Minibinder variants against a barstar domain-containing protein

The target was a barstar (barnase inhibitor) domain-containing protein from Gammaproteobacteria.

Target sequence: MEIIVDWKKVEREEDFYNIFLIQVKAPEWHGRNLDALADSVVTGGINSIEPPYTIYSINSGSVPGYLAEFQQKVLSIFNEGVARNRGIRIVSE

Starting minibinder: SPAVLAAAREIIRQLGRRIQVQREKGDPRAVRFIAANFIAAWRFYHRKGVSARDVDGLLREFVPNPDDLQSALDAVHS

Predicted complex (target, then binder):
């Protein structure tokens, strides 16, 4: 499964969660915050959003400056998920 | 409705079991992460009309650790 995170489309934190959670088929009750993201990406155990999948993080330089810290926290969570060796990969462009 | 309550019951049960597993493994970061989705699920079903009493009952049924239970109750009522 391939998940496209296009940072050009992210103007608010909510845009990121919409983009990611729709593509991973998260349940409607899924939280829209960094700890909830880490639950799915790092801890795992929500059946509908289990690996394997590849995250394509593209246009990372296009993120608005007021979201730069948020973007770094998201990428940190993705990298931690990759390091868990659960079948998550990331490709940055 | 009964269907919404049944869905809430199953999701709360699953999340509570996941918290217990990670607590038994001694992984407090994982407990924190799951707790974020636990709170989100509670708020989602409360908006769908599951009463606070019914949600509290589900929390007590499926979150046996008293500190985790109190934290969940505090979070969902804040």
């Amino acid at each position: 499964m391939e998940i496209i995170v296009d940072w050009k489309k992210v103007e608010r934190e909510e845009d990121f969660y919409n983009i990611f959670l729709i593509q991973v088929k998260a349940p409607e009750w899924h939280g829209r915050n960094l700890d909830a993201l880490a639950d799915s990406v790092v801890t795992g155990g929500i059946n509908s959003i289990e690996p394997p999948y590849t995250i394509y993080s593209i246009n990372s330089g296009s993120v608005p400056g007021y979201l730069a810290e948020f973007q770094q926290k998201v990428l940190s969570i993705f990298n931690e998920g990759v390091a868990r060796n659960r079948g998550i990969r990331i490709v940055s462009e | 409705s009964p269907a919404v309550l049944a869905a809430a019951r199953e999701i709360i049960r699953q999340l509570g079991r996941r918290i217990q597993v990670q607590r038994e493994k001694g992984d407090p970061r994982a407990v924190r992460f799951i707790a974020a989705n636990f709170i989100a699920a509670w708020r989602f079903y409360h908006r769908k009309g599951v009463s606070a009493r019914d949600v509290d009952g589900l929390l007590r049924e499926f979150v046996p650790n008293p500190d985790d239970l109190q934290s969940a109750l505090d979070a969902v009522h804040s």

All structures and binding outcomes described here were computed, not measured.

Round 1 changed the binder's phenylalanine 33 to aspartate and phenylalanine 44 to tyrosine, both in helix 2. Predicted affinity fell sharply against the starting design, which remained the template, the best design so far. Phe33 had rested against target Asp35, Ala38 and Asp39, and Phe44 against target Glu28 and Trp29. The variant could not be placed reliably. Repulsion between Asp33 and the target's aspartates was a plausible cause, though the changes were not separated.

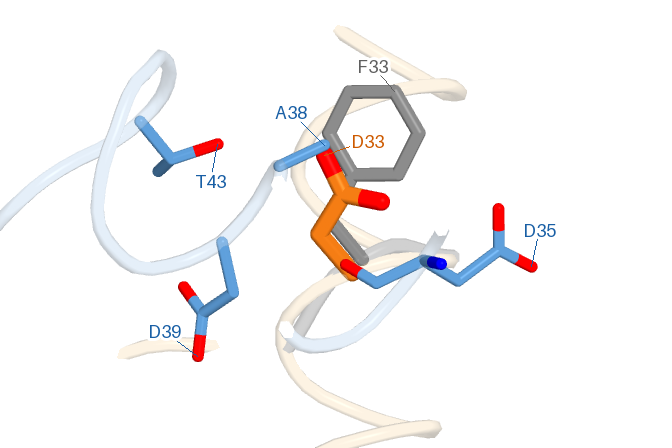
Phenylalanine 33 to aspartate on the template's pose, with the old side chain gray, the new one orange, and target Asp35, Ala38, Asp39 and Thr43 blue. Throughout, dashed lines are the polar contacts of just the one model drawn; some don't hold up in repeat predictions, and the text doesn't count them.

Round 2 changed isoleucine 34 to lysine and alanine 36 to phenylalanine in helix 2. The modelled interaction became far weaker. Ile34 had touched target Asp39 and Thr43, while the binder's Ala36 sat against target Asp35 and Ala36. No dependable pose emerged, perhaps because a ring could not fit where a methyl group had.

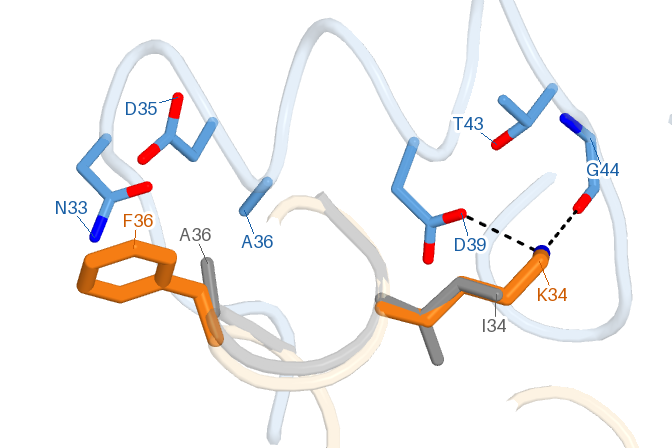
Isoleucine 34 to lysine and alanine 36 to phenylalanine, near target Asp35, Ala36, Asp39 and Thr43.

Round 3 changed isoleucine 11 to arginine and leucine 15 to proline in helix 1, plus asparagine 37 to serine and phenylalanine 44 to leucine in helix 2. The variant badly underperformed in silico, and its placement was uncertain. All four original residues had touched target Trp29, and Asn37 had also hydrogen-bonded to target Asp39 and the backbone of target Gly31 and Ala36. Serine may have been too short for those bonds, and proline may have distorted its helix.

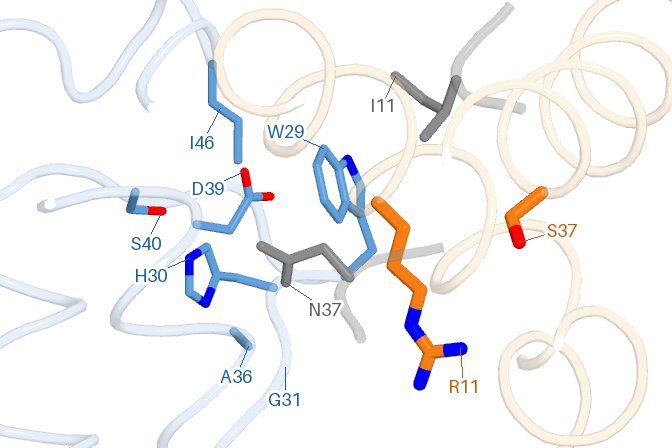
Asparagine 37 to serine and isoleucine 11 to arginine on the template's pose, with target Trp29, Gly31, Ala36 and Asp39.

Round 4 changed only isoleucine 34 to tyrosine. This design was predicted to bind much worse. Tyr34 merely grazed target Asp39 and lost target Thr43, suggesting that the ring fitted poorly. A new salt bridge from binder Asp27 to target Arg84 did not compensate.

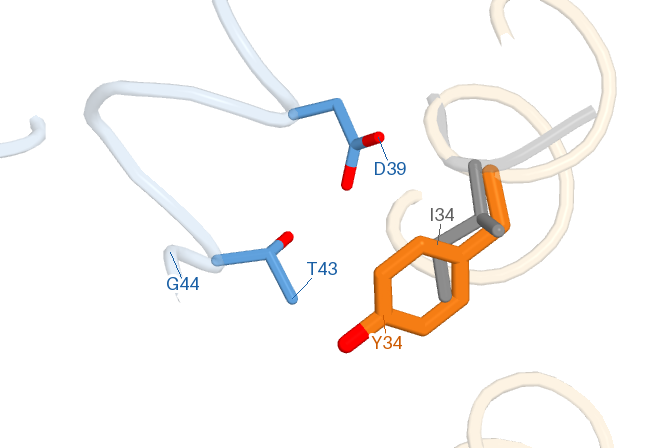
Isoleucine 34 to tyrosine, beside target Asp39, Thr43 and Gly44.

Round 5 paired arginine 18 to glutamate, in helix 1, with phenylalanine 33 to aspartate. Predicted affinity decreased steeply, and no trustworthy complex emerged. Arg18 had formed a salt bridge with target Asp39, hydrogen-bonded to the backbone of target Gly44 and leaned on target Gly45. Both changes introduced negative charge where Asp39 would probably repel it.

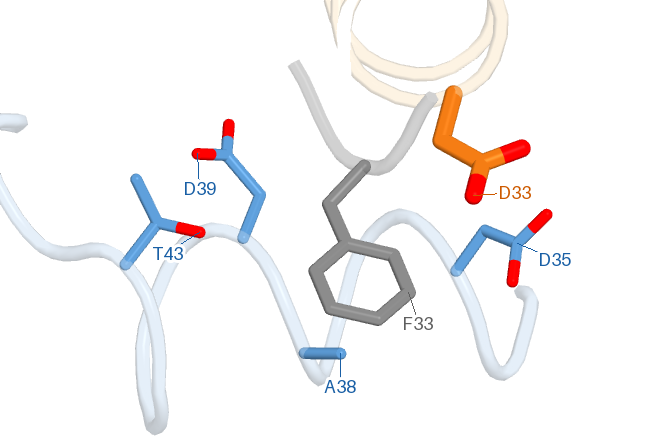
Phenylalanine 33 to aspartate on the template's pose, near target Asp35, Ala38 and Asp39.

Round 6 changed alanine 35 to leucine and phenylalanine 44 to tyrosine in helix 2. The variant was predicted to bind better and became the template. Tyr44 kept the ring's packing against target Glu28 and Trp29 and added a hydrogen bond to Glu28. Binder position 35 had no lasting contact before or after, so the new hydroxyl was the likelier, though unproven, explanation.

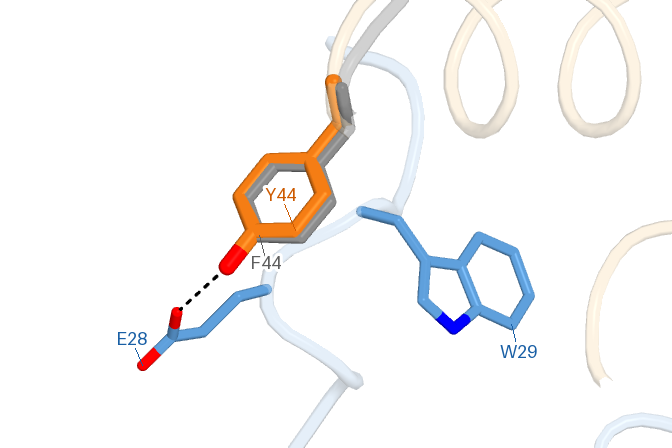
Phenylalanine 44 to tyrosine, with target Glu28 and Trp29.

Round 7 changed isoleucine 34 to valine and arginine 43 to serine in helix 2, alanine 72 to leucine in helix 4, and the terminal serine 78 to glutamine. Predicted affinity was essentially unchanged, and the template stayed. Val34, branched like isoleucine but shorter, lost target Thr43 yet kept target Asp39, against which binder Asn37 now also packed. The other changed positions did not steadily engage the target.

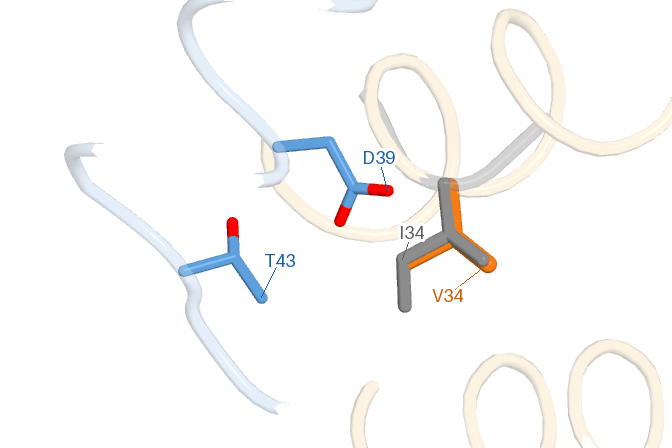
Isoleucine 34 to valine, beside target Asp39 and Thr43.

Round 8 changed leucine 15 to proline and arginine 18 to tyrosine in helix 1, with alanine 36 to leucine and tyrosine 45 to glycine in helix 2. The modelled interaction weakened greatly, leaving no credible pose. Leu15 and Tyr45 had both touched target Trp29, and tyrosine could not replace Arg18's salt bridge. Proline and glycine may also have destabilized the helices, and Leu36 may have crowded the target.

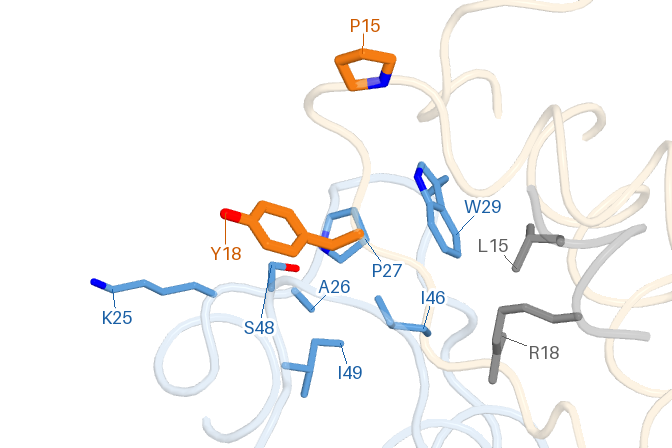
Arginine 18 to tyrosine and leucine 15 to proline on the template's pose, with target Pro27, Trp29 and Ile46.

Round 9 changed arginine 18 to isoleucine, alanine 36 to aspartate, asparagine 37 to glutamine and tyrosine 44 to lysine. The design was predicted to bind far worse and could not be positioned with confidence. It had given up the side chains that bonded to target Asp39 and Glu28, and Asp36 would probably have faced a like charge in target Asp35.

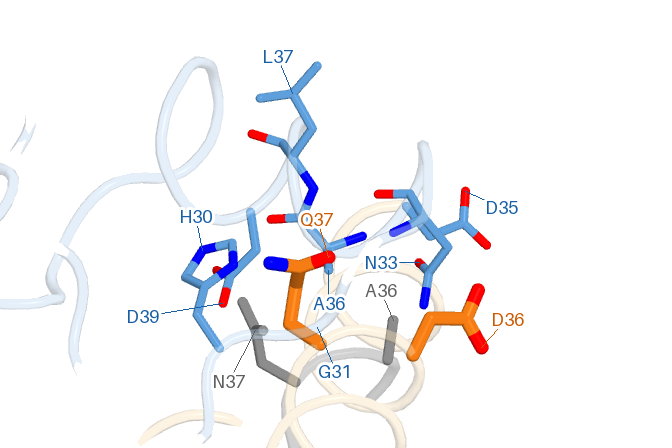
Asparagine 37 to glutamine and alanine 36 to aspartate on the template's pose, with target Gly31, Asp35, Ala36 and Asp39.

Round 10 changed alanine 30 to leucine and phenylalanine 33 to serine in helix 2. The pair underperformed the template in silico. Leu30 packed against target Thr43 and Arg84, where alanine had only brushed Thr43. Ser33 hydrogen-bonded to Thr43 but lost target Asp35. Elsewhere, binder Asp27 and Asn37 gained contacts, while Leu15 left target Trp29 and Ile34 left target Asp39. The lost packing apparently outweighed the gains.

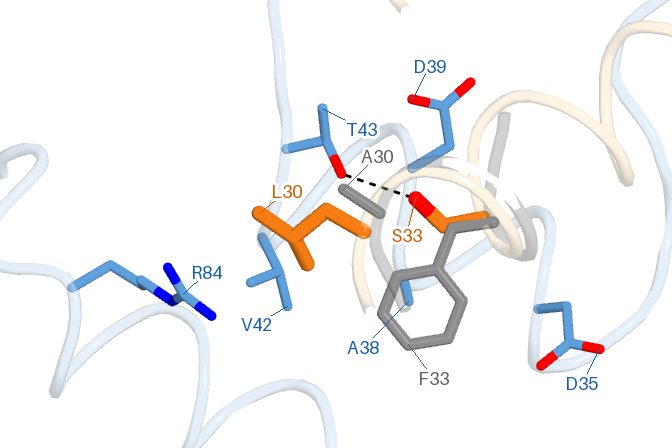
Phenylalanine 33 to serine and alanine 30 to leucine, near target Asp35, Asp39, Thr43 and Arg84.

Round 11 changed phenylalanine 38 to leucine in helix 2. Predicted affinity increased, making this the template. Neither side chain made steady contact with the target, so the contacts did not explain the gain.

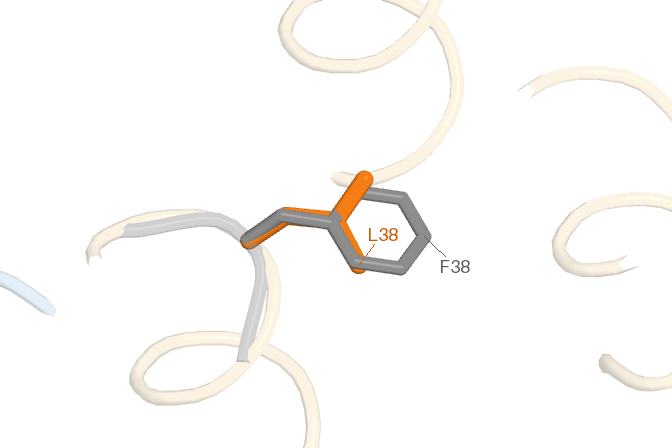
Phenylalanine 38 to leucine, with no target residue close enough to draw.

Round 12 changed isoleucine 11 to threonine in helix 1. The modelled interaction was about as strong as before, and the change was not kept. Thr11 still lay against target Trp29, suggesting that a smaller branched side chain sufficed.

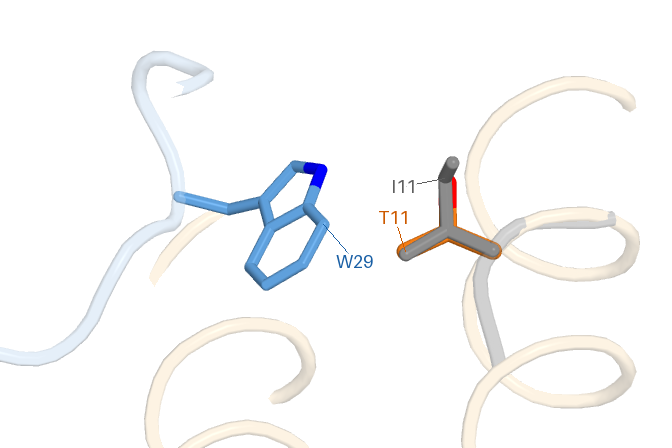
Isoleucine 11 to threonine, beside target Trp29.

Round 13 changed valine 4 to leucine and isoleucine 19 to methionine in helix 1, with arginine 29 to histidine and histidine 46 to arginine in helix 2. The variant outperformed the template in silico and replaced it. Of these residues, only Arg29 had steadily engaged the target, forming a salt bridge with its Glu80 while close to its positively charged Arg84. His29 did neither. Binder Gln22 gained contact with target Thr43, and Tyr45 lost target Trp29. Relief of repulsion may have helped, but no change was isolated.

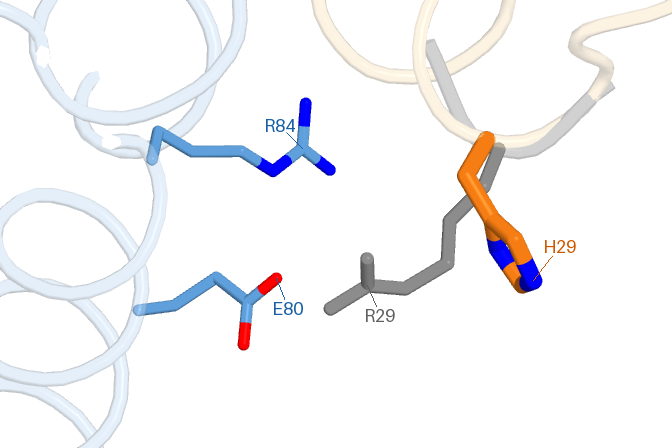
Arginine 29 to histidine, with target Glu80 and Arg84.

Round 14 changed arginine 18 to leucine and glutamine 22 to histidine in helix 1, plus isoleucine 34 to tyrosine and alanine 40 to asparagine in helix 2. Predicted affinity dropped far below the template's, with no reliable pose. Gln22 had touched target Thr43, and Ala40 had skimmed target Trp29, His30 and Gly31. Removing Arg18's salt bridge probably hurt, as did Tyr34 when tried alone.

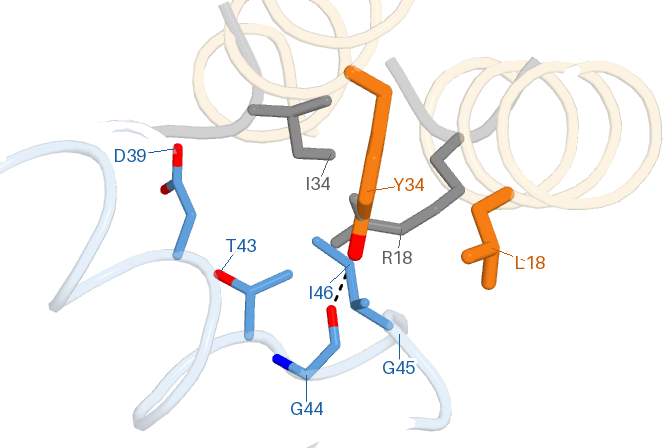
Arginine 18 to leucine and isoleucine 34 to tyrosine, near target Asp39, Thr43, Gly44 and Gly45.

Round 15 changed asparagine 37 to glutamine and tyrosine 44 to histidine. The modelled interaction was much weaker and its geometry uncertain. Glutamine's extra methylene could have pushed the amide out of Asn37's hydrogen-bond network, and histidine may not have reached target Glu28.

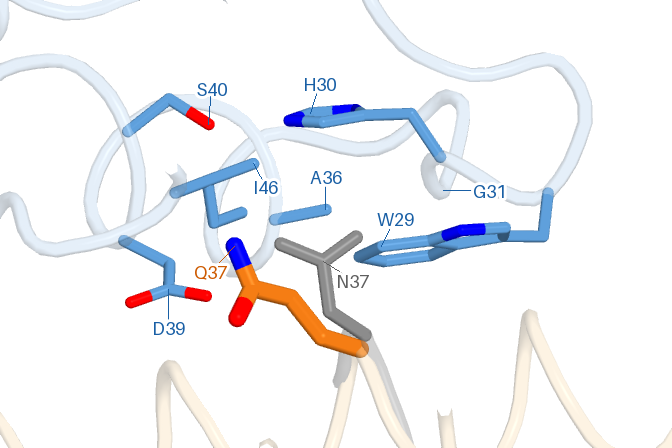
Asparagine 37 to glutamine on the template's pose, with target Trp29, His30, Gly31, Ala36 and Asp39.

Round 16 changed phenylalanine 33 to aspartate and isoleucine 34 to valine. A large decrease in predicted affinity followed, without a dependable pose. Both original residues had rested on target Asp39. Valine had been tolerated in round 7, whereas every variant carrying Asp33 fared badly, again pointing to charge repulsion and the missing ring.

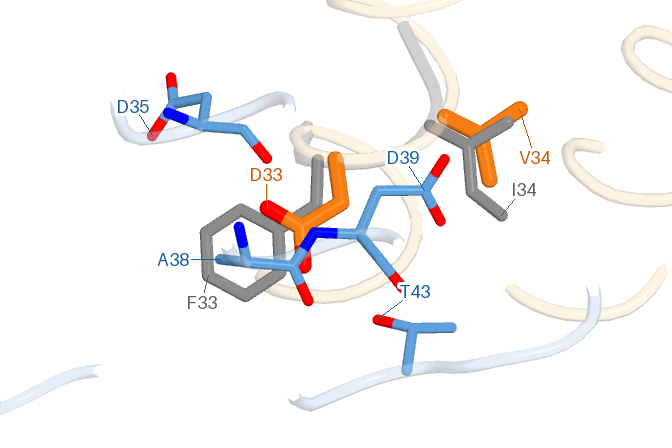
Phenylalanine 33 to aspartate and isoleucine 34 to valine on the template's pose, with target Asp35, Ala38, Asp39 and Thr43.

The best design came from round 13. It carried Leu4, Met19, His29, Leu35, Leu38, Tyr44 and Arg46, had a confidently modelled interface, and was predicted to bind far better than the start.

Final sequence: SPALLAAAREIIRQLGRRMQVQREKGDPHAVRFILANLIAAWRYYRRKGVSARDVDGLLREFVPNPDDLQSALDAVHS

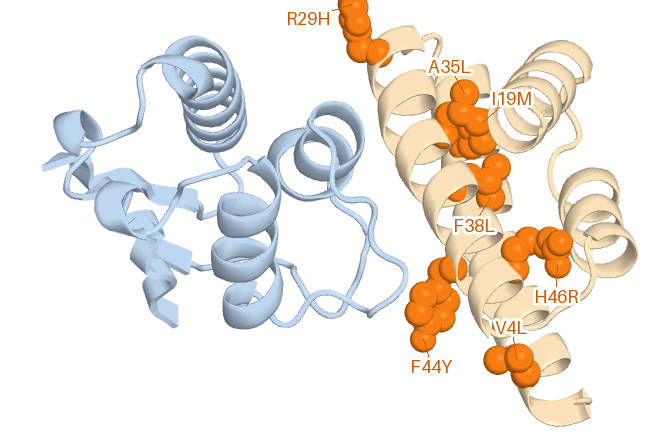
The final complex, with the target pale blue, the binder pale orange, and side chains that differ from the start as orange spheres.

Overall, the predictions favored a binder built around target Asp39 and Trp29. Around Asp39, they favored arginine at binder position 18 for the salt bridge, asparagine at 37 for hydrogen bonds, phenylalanine at 33 for packing, and isoleucine or valine at 34. Target Asp35 was met by binder Arg32 and the small Ala36. Target Trp29 was covered by binder Leu15, Ala41, isoleucine or threonine at 11, and Tyr44, which also bonded to target Glu28. Away from the interface, leucine was preferred to phenylalanine at 38.

The predictions disfavored tyrosine at binder position 34. Less certainly, because these changes came in groups, they argued against acidic residues at 18, 33 or 36, bulk at 36, replacing Arg18 or Asn37, and proline or glycine within the contacting helices.